Side-chain substitutions in a minibinder against a Dps family protein

The target is a DNA-binding ferritin-like protein (Dps family) from Actinomycetes.

Target sequence: MTNPITRMFGEKKQWRQYKARLAALPQPHRAAAEAVEHYLLRVGAVFVSDADGLLQMFDDLVELFEQSAADGTAVRDIVGDDPVAFVEDFITNYPSGRWLTKERERLNEAIARAES

Starting binder sequence: MKKEVLELLDKLAKIIEERDREGLHEVAKEFEKLKEELKNSTEEIEQFMKSAAVGIIFTINHATDIGEYDQAFDYPSSNVKIVRDVLLNN

Here is the predicted structure of the unmutated complex.
């Protein structure tokens, strides 16, 4: 091996490969996966404990949509009746997802107290 | 440490509002320092603060690496509010 290599180069390459896979999804699966990615970046990213975990989460996302498109699974059948709940459940597979769960529980308890 | 994170979040919020590209890169470096300060922490709230720094850095750097500055400002805007809310309630 003759040239310098950096580990940061590998992370950038992995992200670009993920984006290419996402862009190659057939419609309507591409649009749905892009919407989920957007939500994850705006809301979910702080609930994953490290950059490798974030990269794995996005790789898992695109793989799910690739397999679902190949199987002929409709977008609604992937995300269900509540796409936000789907995405939040997806995040709980990663280490800091407990903090999202804590915020949801805090809201539910506050509403329950108000009703009592 | 919580005060330091809240101050960085305020700085980031202003950078986002002003669309300050140079400031965005500088604040990402400040979150990198915070991440390193917290890397061995065992306290639950400090582990969340580390996770928050990781997420904020990720959303900034991966958007700017592909030249998408609108995304680089947009994605962390909600994350700032979420992290602030968690810290103020815990």

All structures and effects on binding described here are computed, and are best read as plausible estimates that no experiment has checked.

The first design, Ser51Arg/His62Phe/Asp74Glu/Tyr75Val, is a far poorer predicted binder than the starting incumbent. Originally, Ser51 hydrogen-bonds to the target backbone at Val46 and Val48, His62 rests on target Trp15, and Asp74 and Tyr75 both engage target Arg42. Arginine may be too long for a site so near the backbone, but the variant cannot be placed reliably, so its contacts are unknown.

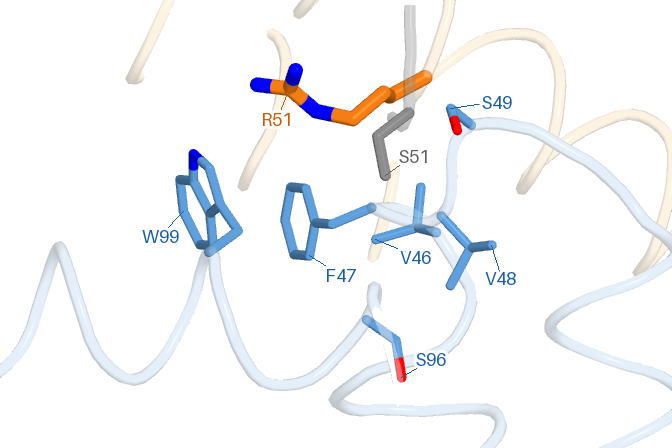
Ser51Arg, with the old side chain gray, the new one orange, and target residues including Val46, Val48 and Ser49 blue. These views use one predicted model apiece and draw its polar contacts as dashes; the description keeps to bonds found in a majority of the models.

Phe48Leu/Asp65Gly ranks far worse and yields no trustworthy complex. In the incumbent, Phe48 lies against target Phe47 and Trp99, and Asp65 pairs with target Lys12. Leucine offers those rings less surface, while glycine removes the charge and may loosen the binder's third helix.

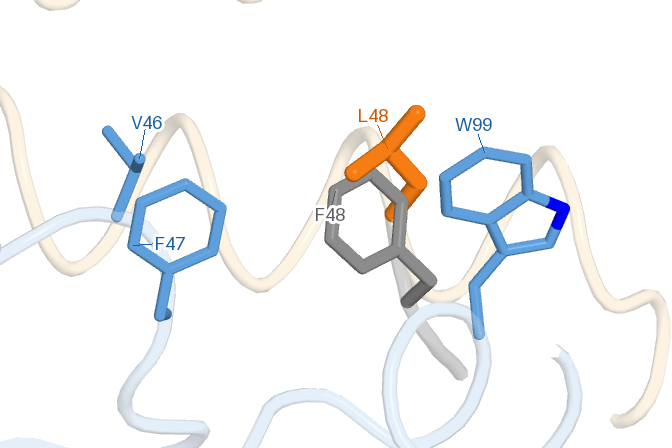
Phe48Leu beside target Val46, Phe47 and Trp99.

Glu44Lys/Asn79Val/Val86Ala/Asn89Glu brings a large predicted loss, with the binding mode unresolved. Lysine would face target Lys102, formerly the salt-bridge partner of Glu44, with a like charge. In the binder's fourth helix, valine cannot reproduce the hydrogen bond from the Asn79 side chain to the backbone of target Leu41.

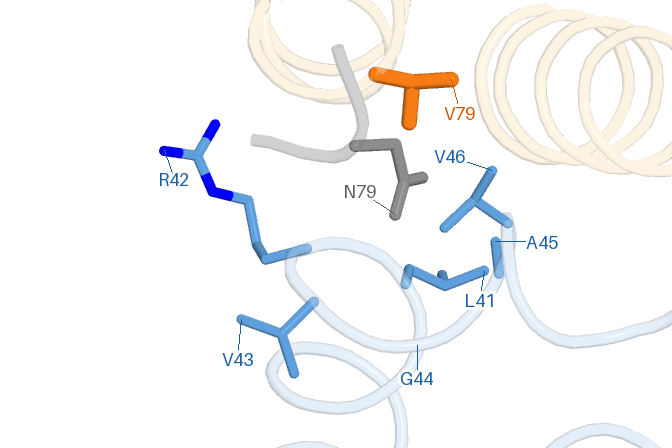
Asn79Val with the target stretch from Leu41 to Val46.

Glu44Leu/Ser51Val/Asp65Tyr/Ser77Glu is expected to hurt greatly. No dependable pose emerges, but the substitutions remove the acids that pair with target Lys102 and Lys12, along with the hydroxyl of binder Ser51. Losing these polar anchors together is a plausible cause.

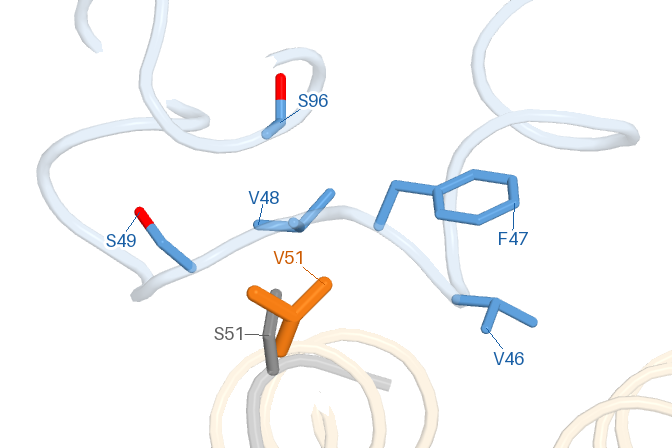
Ser51Val near target Val46, Phe47, Val48 and Ser49.

With Ile56Trp/Ile82Thr, the binder ranks far worse and its placement becomes uncertain. Ile82 sits against target Val43 and Phe47, a nonpolar patch that probably suits the smaller, polar threonine less. Ile56 only grazes target Val46, so tryptophan there might crowd either the interface or the binder's own fold.

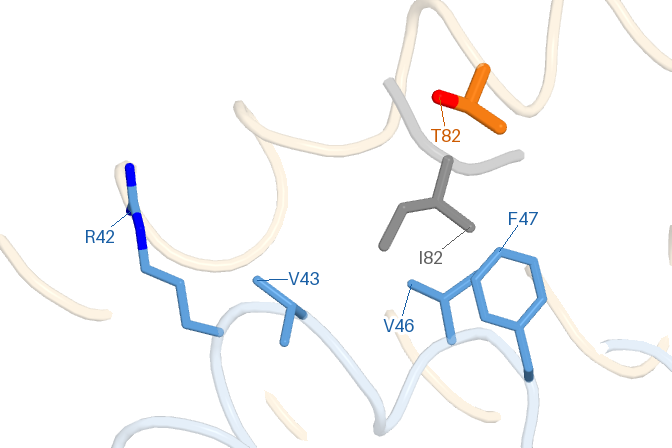
Ile82Thr alongside target Arg42, Val43, Val46 and Phe47.

Ser51Trp/Gly55Glu gives a much poorer predicted binder, without a reliable pose. Ser51 bonds to the target backbone, and Gly55 lightly touches target Ala45, Val46 and Leu54. These small residues probably let the helix approach closely, whereas their replacements add bulk and put a charge beside nonpolar groups.

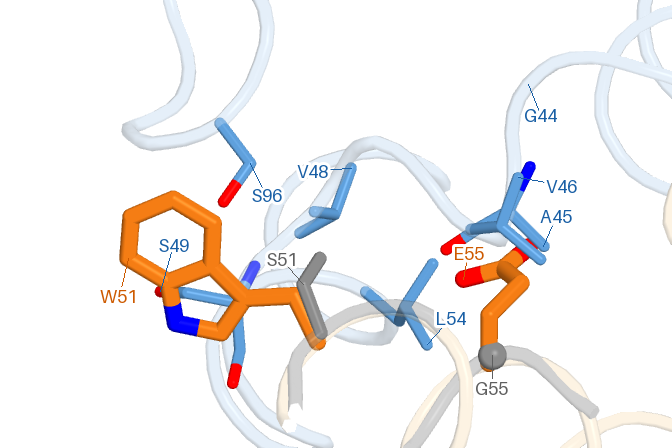
Ser51Trp/Gly55Glu laid onto the earlier design's pose, with target Ala45, Val46, Val48 and Leu54.

Ile82Phe/Asn89Ile ranks worse, and the new contacts cannot be assigned with confidence. Phenylalanine keeps position 82 hydrophobic, but its rigid ring may fit target Val43 and Phe47 less well than isoleucine does. Asn89 has only a marginal contact with target Arg106 to lose.

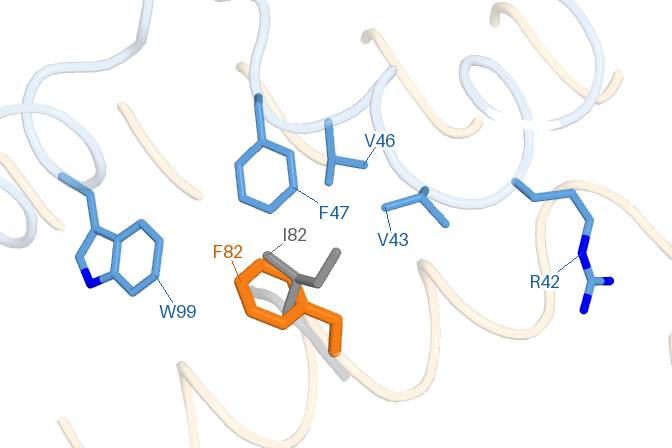
Ile82Phe among target Val43, Val46, Phe47 and Trp99.

Thr59Ile/Val86Ile is a predicted gain and becomes the incumbent, so both substitutions carry forward. Ile59 keeps threonine's contact with target Leu41 and also reaches Ala45. Ile86 stays on target Trp99 and exchanges Glu103 for Phe47. Fuller coverage of this hydrophobic surface seems to outweigh losses elsewhere, including the salt bridge from binder Asp74 to target Arg42, although neither isoleucine can be credited alone.

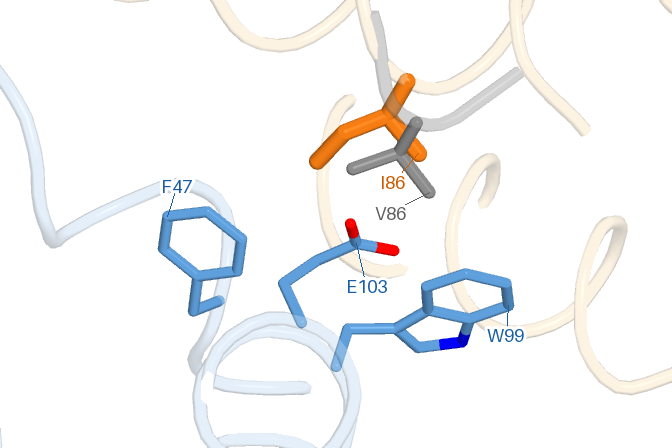
Val86Ile with target Phe47, Trp99 and Glu103.

Ile45Val/Ile59Lys/Asp74Pro/Ile86Lys ranks far worse than the new incumbent and has no well-defined complex. Lysines replace the isoleucines that cover target Leu41, Ala45, Phe47 and Trp99, where burying a charge is likely to be costly. Proline may also disturb the binder's fourth helix.

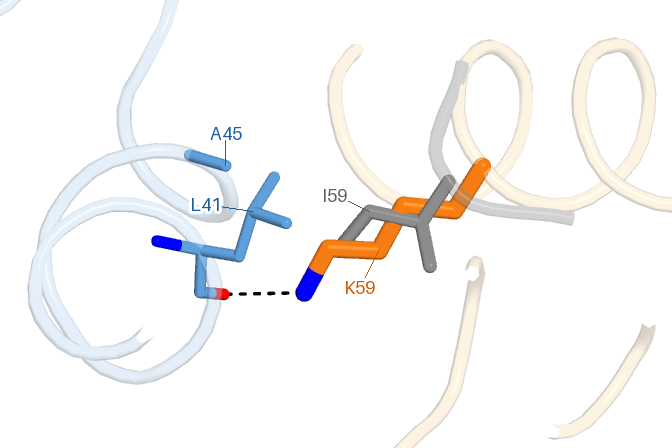
Ile59Lys next to target Leu41 and Ala45.

Ile82Met/Val83Ile is expected to hurt. Met82 still meets target Val43 and Phe47, but Ile83, despite its extra carbon, scarcely reaches target Val46, against which Val83 packs. Binder Ala52 also loses Val46, and binder Ile59 loses target Ala45, suggesting that the new shapes unsettle a close fit.

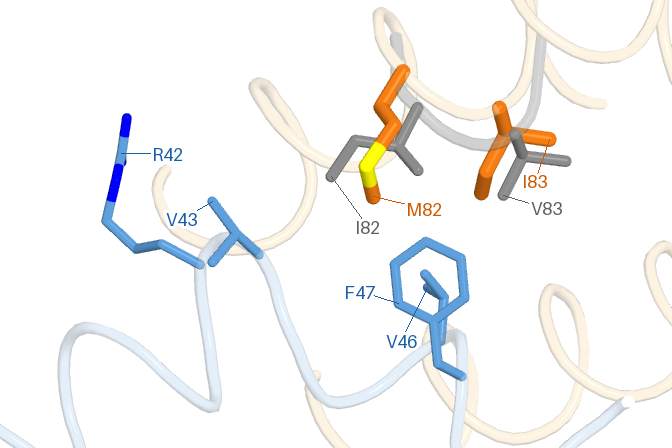
Ile82Met/Val83Ile facing target Val43, Val46 and Phe47.

Val54Glu/Ile66Val makes a poorer predicted binder. Glu54 remains on the target loop at Asp50, gives up Ser49 and gains a hydrogen bond to the backbone of Ala51. The shorter Val66 loses isoleucine's contact with target Lys19. The added bond perhaps fails to repay both the lost packing and the cost of placing an acid beside target Asp50.

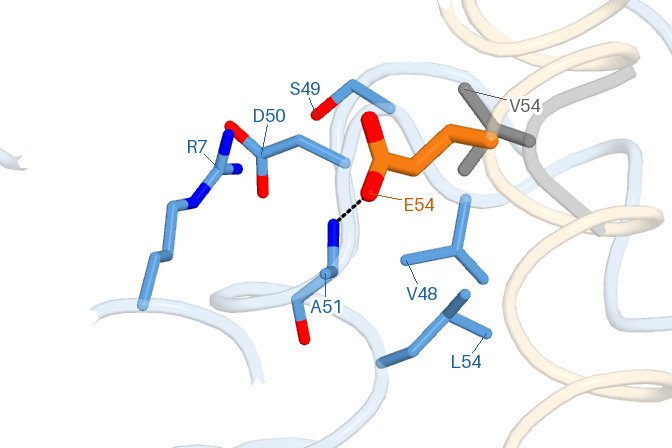
Val54Glu near target Ser49, Asp50 and Ala51.

For Ile59Val/His62Gln, the result is a predicted loss. Val59 retains target Leu41 but no longer reaches Ala45, while Gln62 retains target Trp15 but loses Glu11. Valine thus resembles the original threonine in its contacts, which hints that length matters at position 59 as well as hydrophobicity, though glutamine may share the blame.

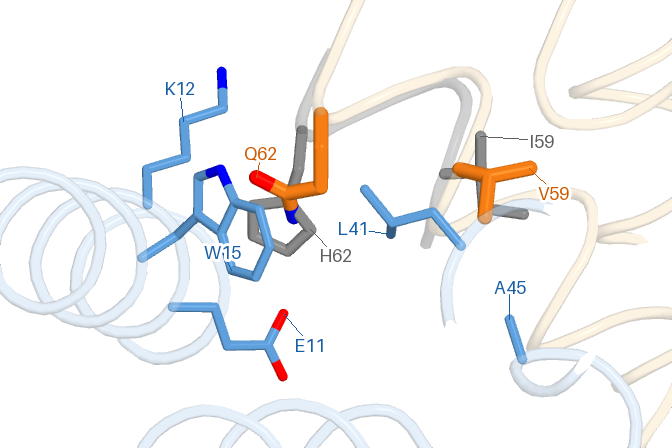
Ile59Val/His62Gln with target Glu11, Trp15, Leu41 and Ala45.

Ile45Leu/Asp65Trp ranks worse. In the incumbent, Asp65 forms salt bridges with target Lys12 and Arg16; tryptophan trades these for packing across target Met8, Glu11 and Lys12. Leu45 meanwhile keeps little of isoleucine's contact with target Trp99. Added surface may be a poor substitute for charge pairing at this basic site.

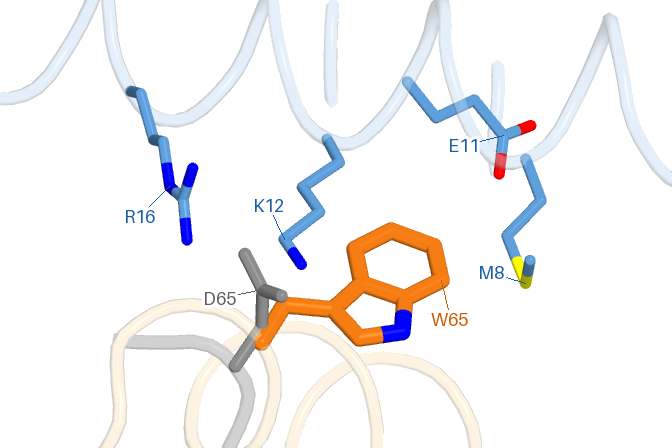
Asp65Trp among target Met8, Glu11, Lys12 and Arg16.

Leu8Ala/Val54Ser/Tyr75Ser/Arg84Lys produces a large predicted loss. Tyr75 spans target His38, Leu41 and Arg42, whereas serine keeps only Leu41, and Ser54 merely brushes the target loop on which valine rests. Reduced packing is a likely cause. Binder positions 8 and 84 make no lasting target contact, although Ala8 could weaken the binder's fold.

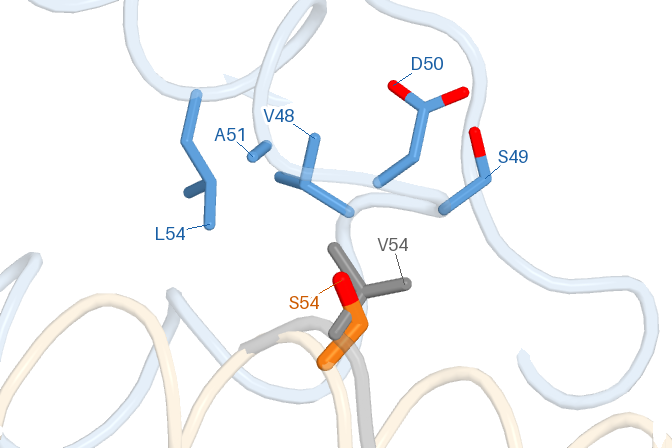
Val54Ser beside target Ser49, Asp50 and Ala51.

Glu44Gln/Ser51Asn/Phe58Ile/Asp65Tyr is a far poorer predicted binder, with no credible placement. The binder's Phe58 nestles among the target's Trp15, Leu54, Leu55 and Phe58, a pocket that isoleucine would probably underfill. The design also removes the acids that pair with target Arg98, Lys102, Lys12 and Arg16.

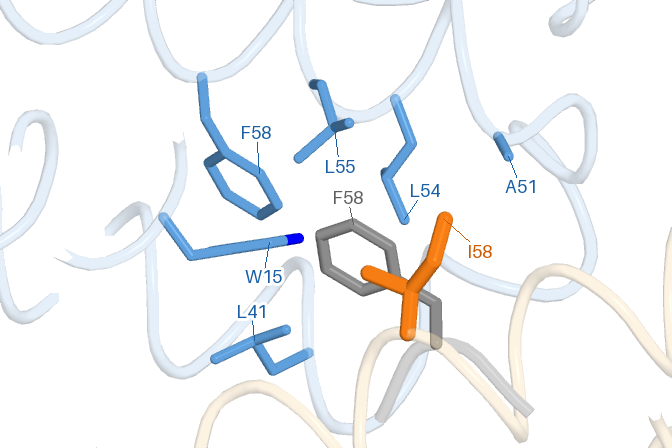
Binder Phe58Ile with target Trp15, Leu54, Leu55 and Phe58.

Glu44Ser/Phe48Glu/Gly55Ile/Ile56Gln is expected to hurt severely, and again the pose is uncertain. Glutamate at 48 would put a charge where a ring meets target Phe47 and Trp99, and Ser44 cannot form the salt bridges to target Arg98 and Lys102. Isoleucine at 55 may further obstruct the close approach that glycine allows.

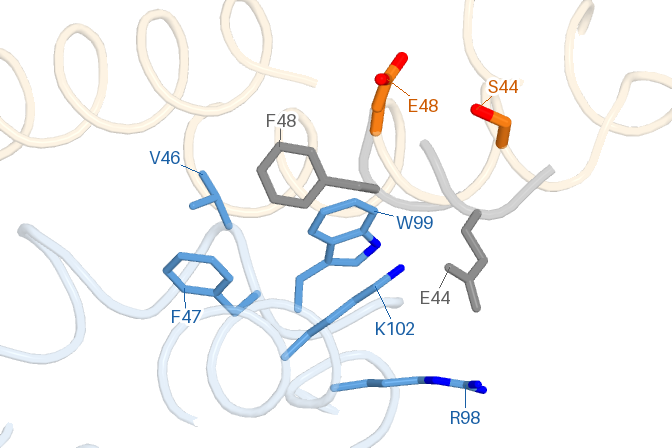
Glu44Ser/Phe48Glu laid onto the earlier design's pose, with target Phe47, Arg98, Trp99 and Lys102.

Lys50His/Ala63Leu/Pro76Leu/Leu88Asn ranks better and replaces the incumbent. His50, like lysine, only skims target Ser49, Leu63 adds glancing contact with target Trp15 and Leu41, and positions 76 and 88 stay off the interface. Elsewhere, binder Asp74 regains its salt bridge to target Arg42 and binder Ser78 bonds to that residue's backbone, while Ile59 loses target Leu41. The substituted residues' own contacts do little to explain the gain; removing proline may steady the fourth helix, but no design isolates that change.

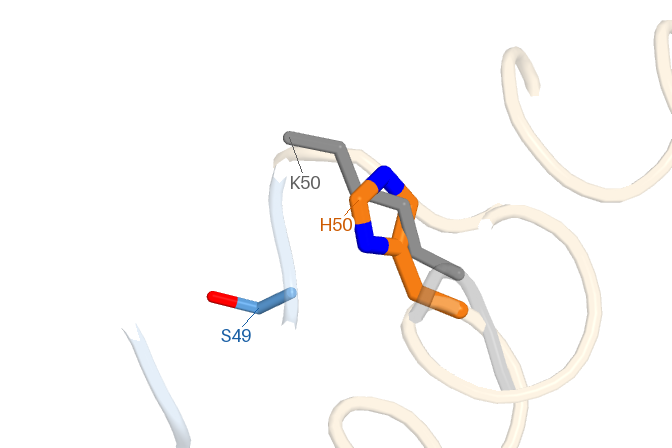
Lys50His next to target Ser49.

The best design overall is therefore Lys50His/Thr59Ile/Ala63Leu/Pro76Leu/Val86Ile/Leu88Asn, which ranks far better than the start and has a confidently predicted interface.

Final binder sequence: MKKEVLELLDKLAKIIEERDREGLHEVAKEFEKLKEELKNSTEEIEQFMHSAAVGIIFIINHLTDIGEYDQAFDYLSSNVKIVRDILNNN

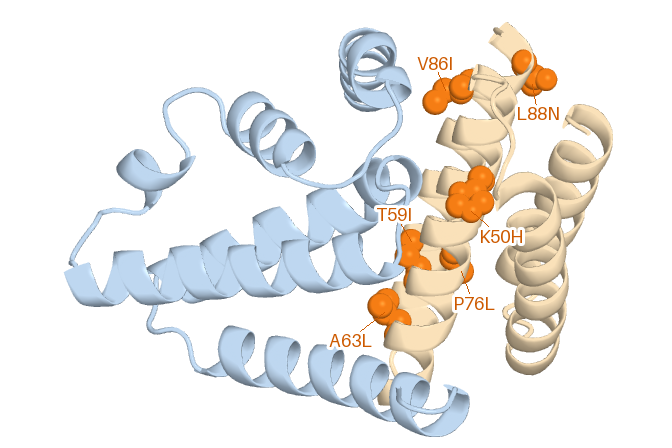
The whole final complex, with the target pale blue, the binder pale orange, and side chains that differ from the start as orange spheres.

The predictions favor a binder whose third and fourth helices cover the target's nonpolar surface with closely fitted side chains. Because substitutions always come in groups, the preference at each position is an inference. Aromatic residues suit binder position 48, against target Phe47 and Trp99; position 58, in the pocket by target Trp15 and Leu54; and position 75, across target His38, Leu41 and Arg42. Isoleucine is favored at binder positions 45, 59, 66, 82 and 86, and valine at 54 and 83.

Around this core, the predictions favor keeping the binder's small Ser51 and Gly55 where the chains approach closely, and its Ser78 and Asn79 for hydrogen bonds to the target backbone. Acids complement the target's basic residues, with binder Glu44 facing Arg98 and Lys102, Asp65 facing Lys12 and Arg16, and Asp74 facing Arg42. The changes to avoid appear to be adding charge to the hydrophobic patches, enlarging positions 51 and 55, shrinking the aromatic anchors, and removing the acids at 44 and 65.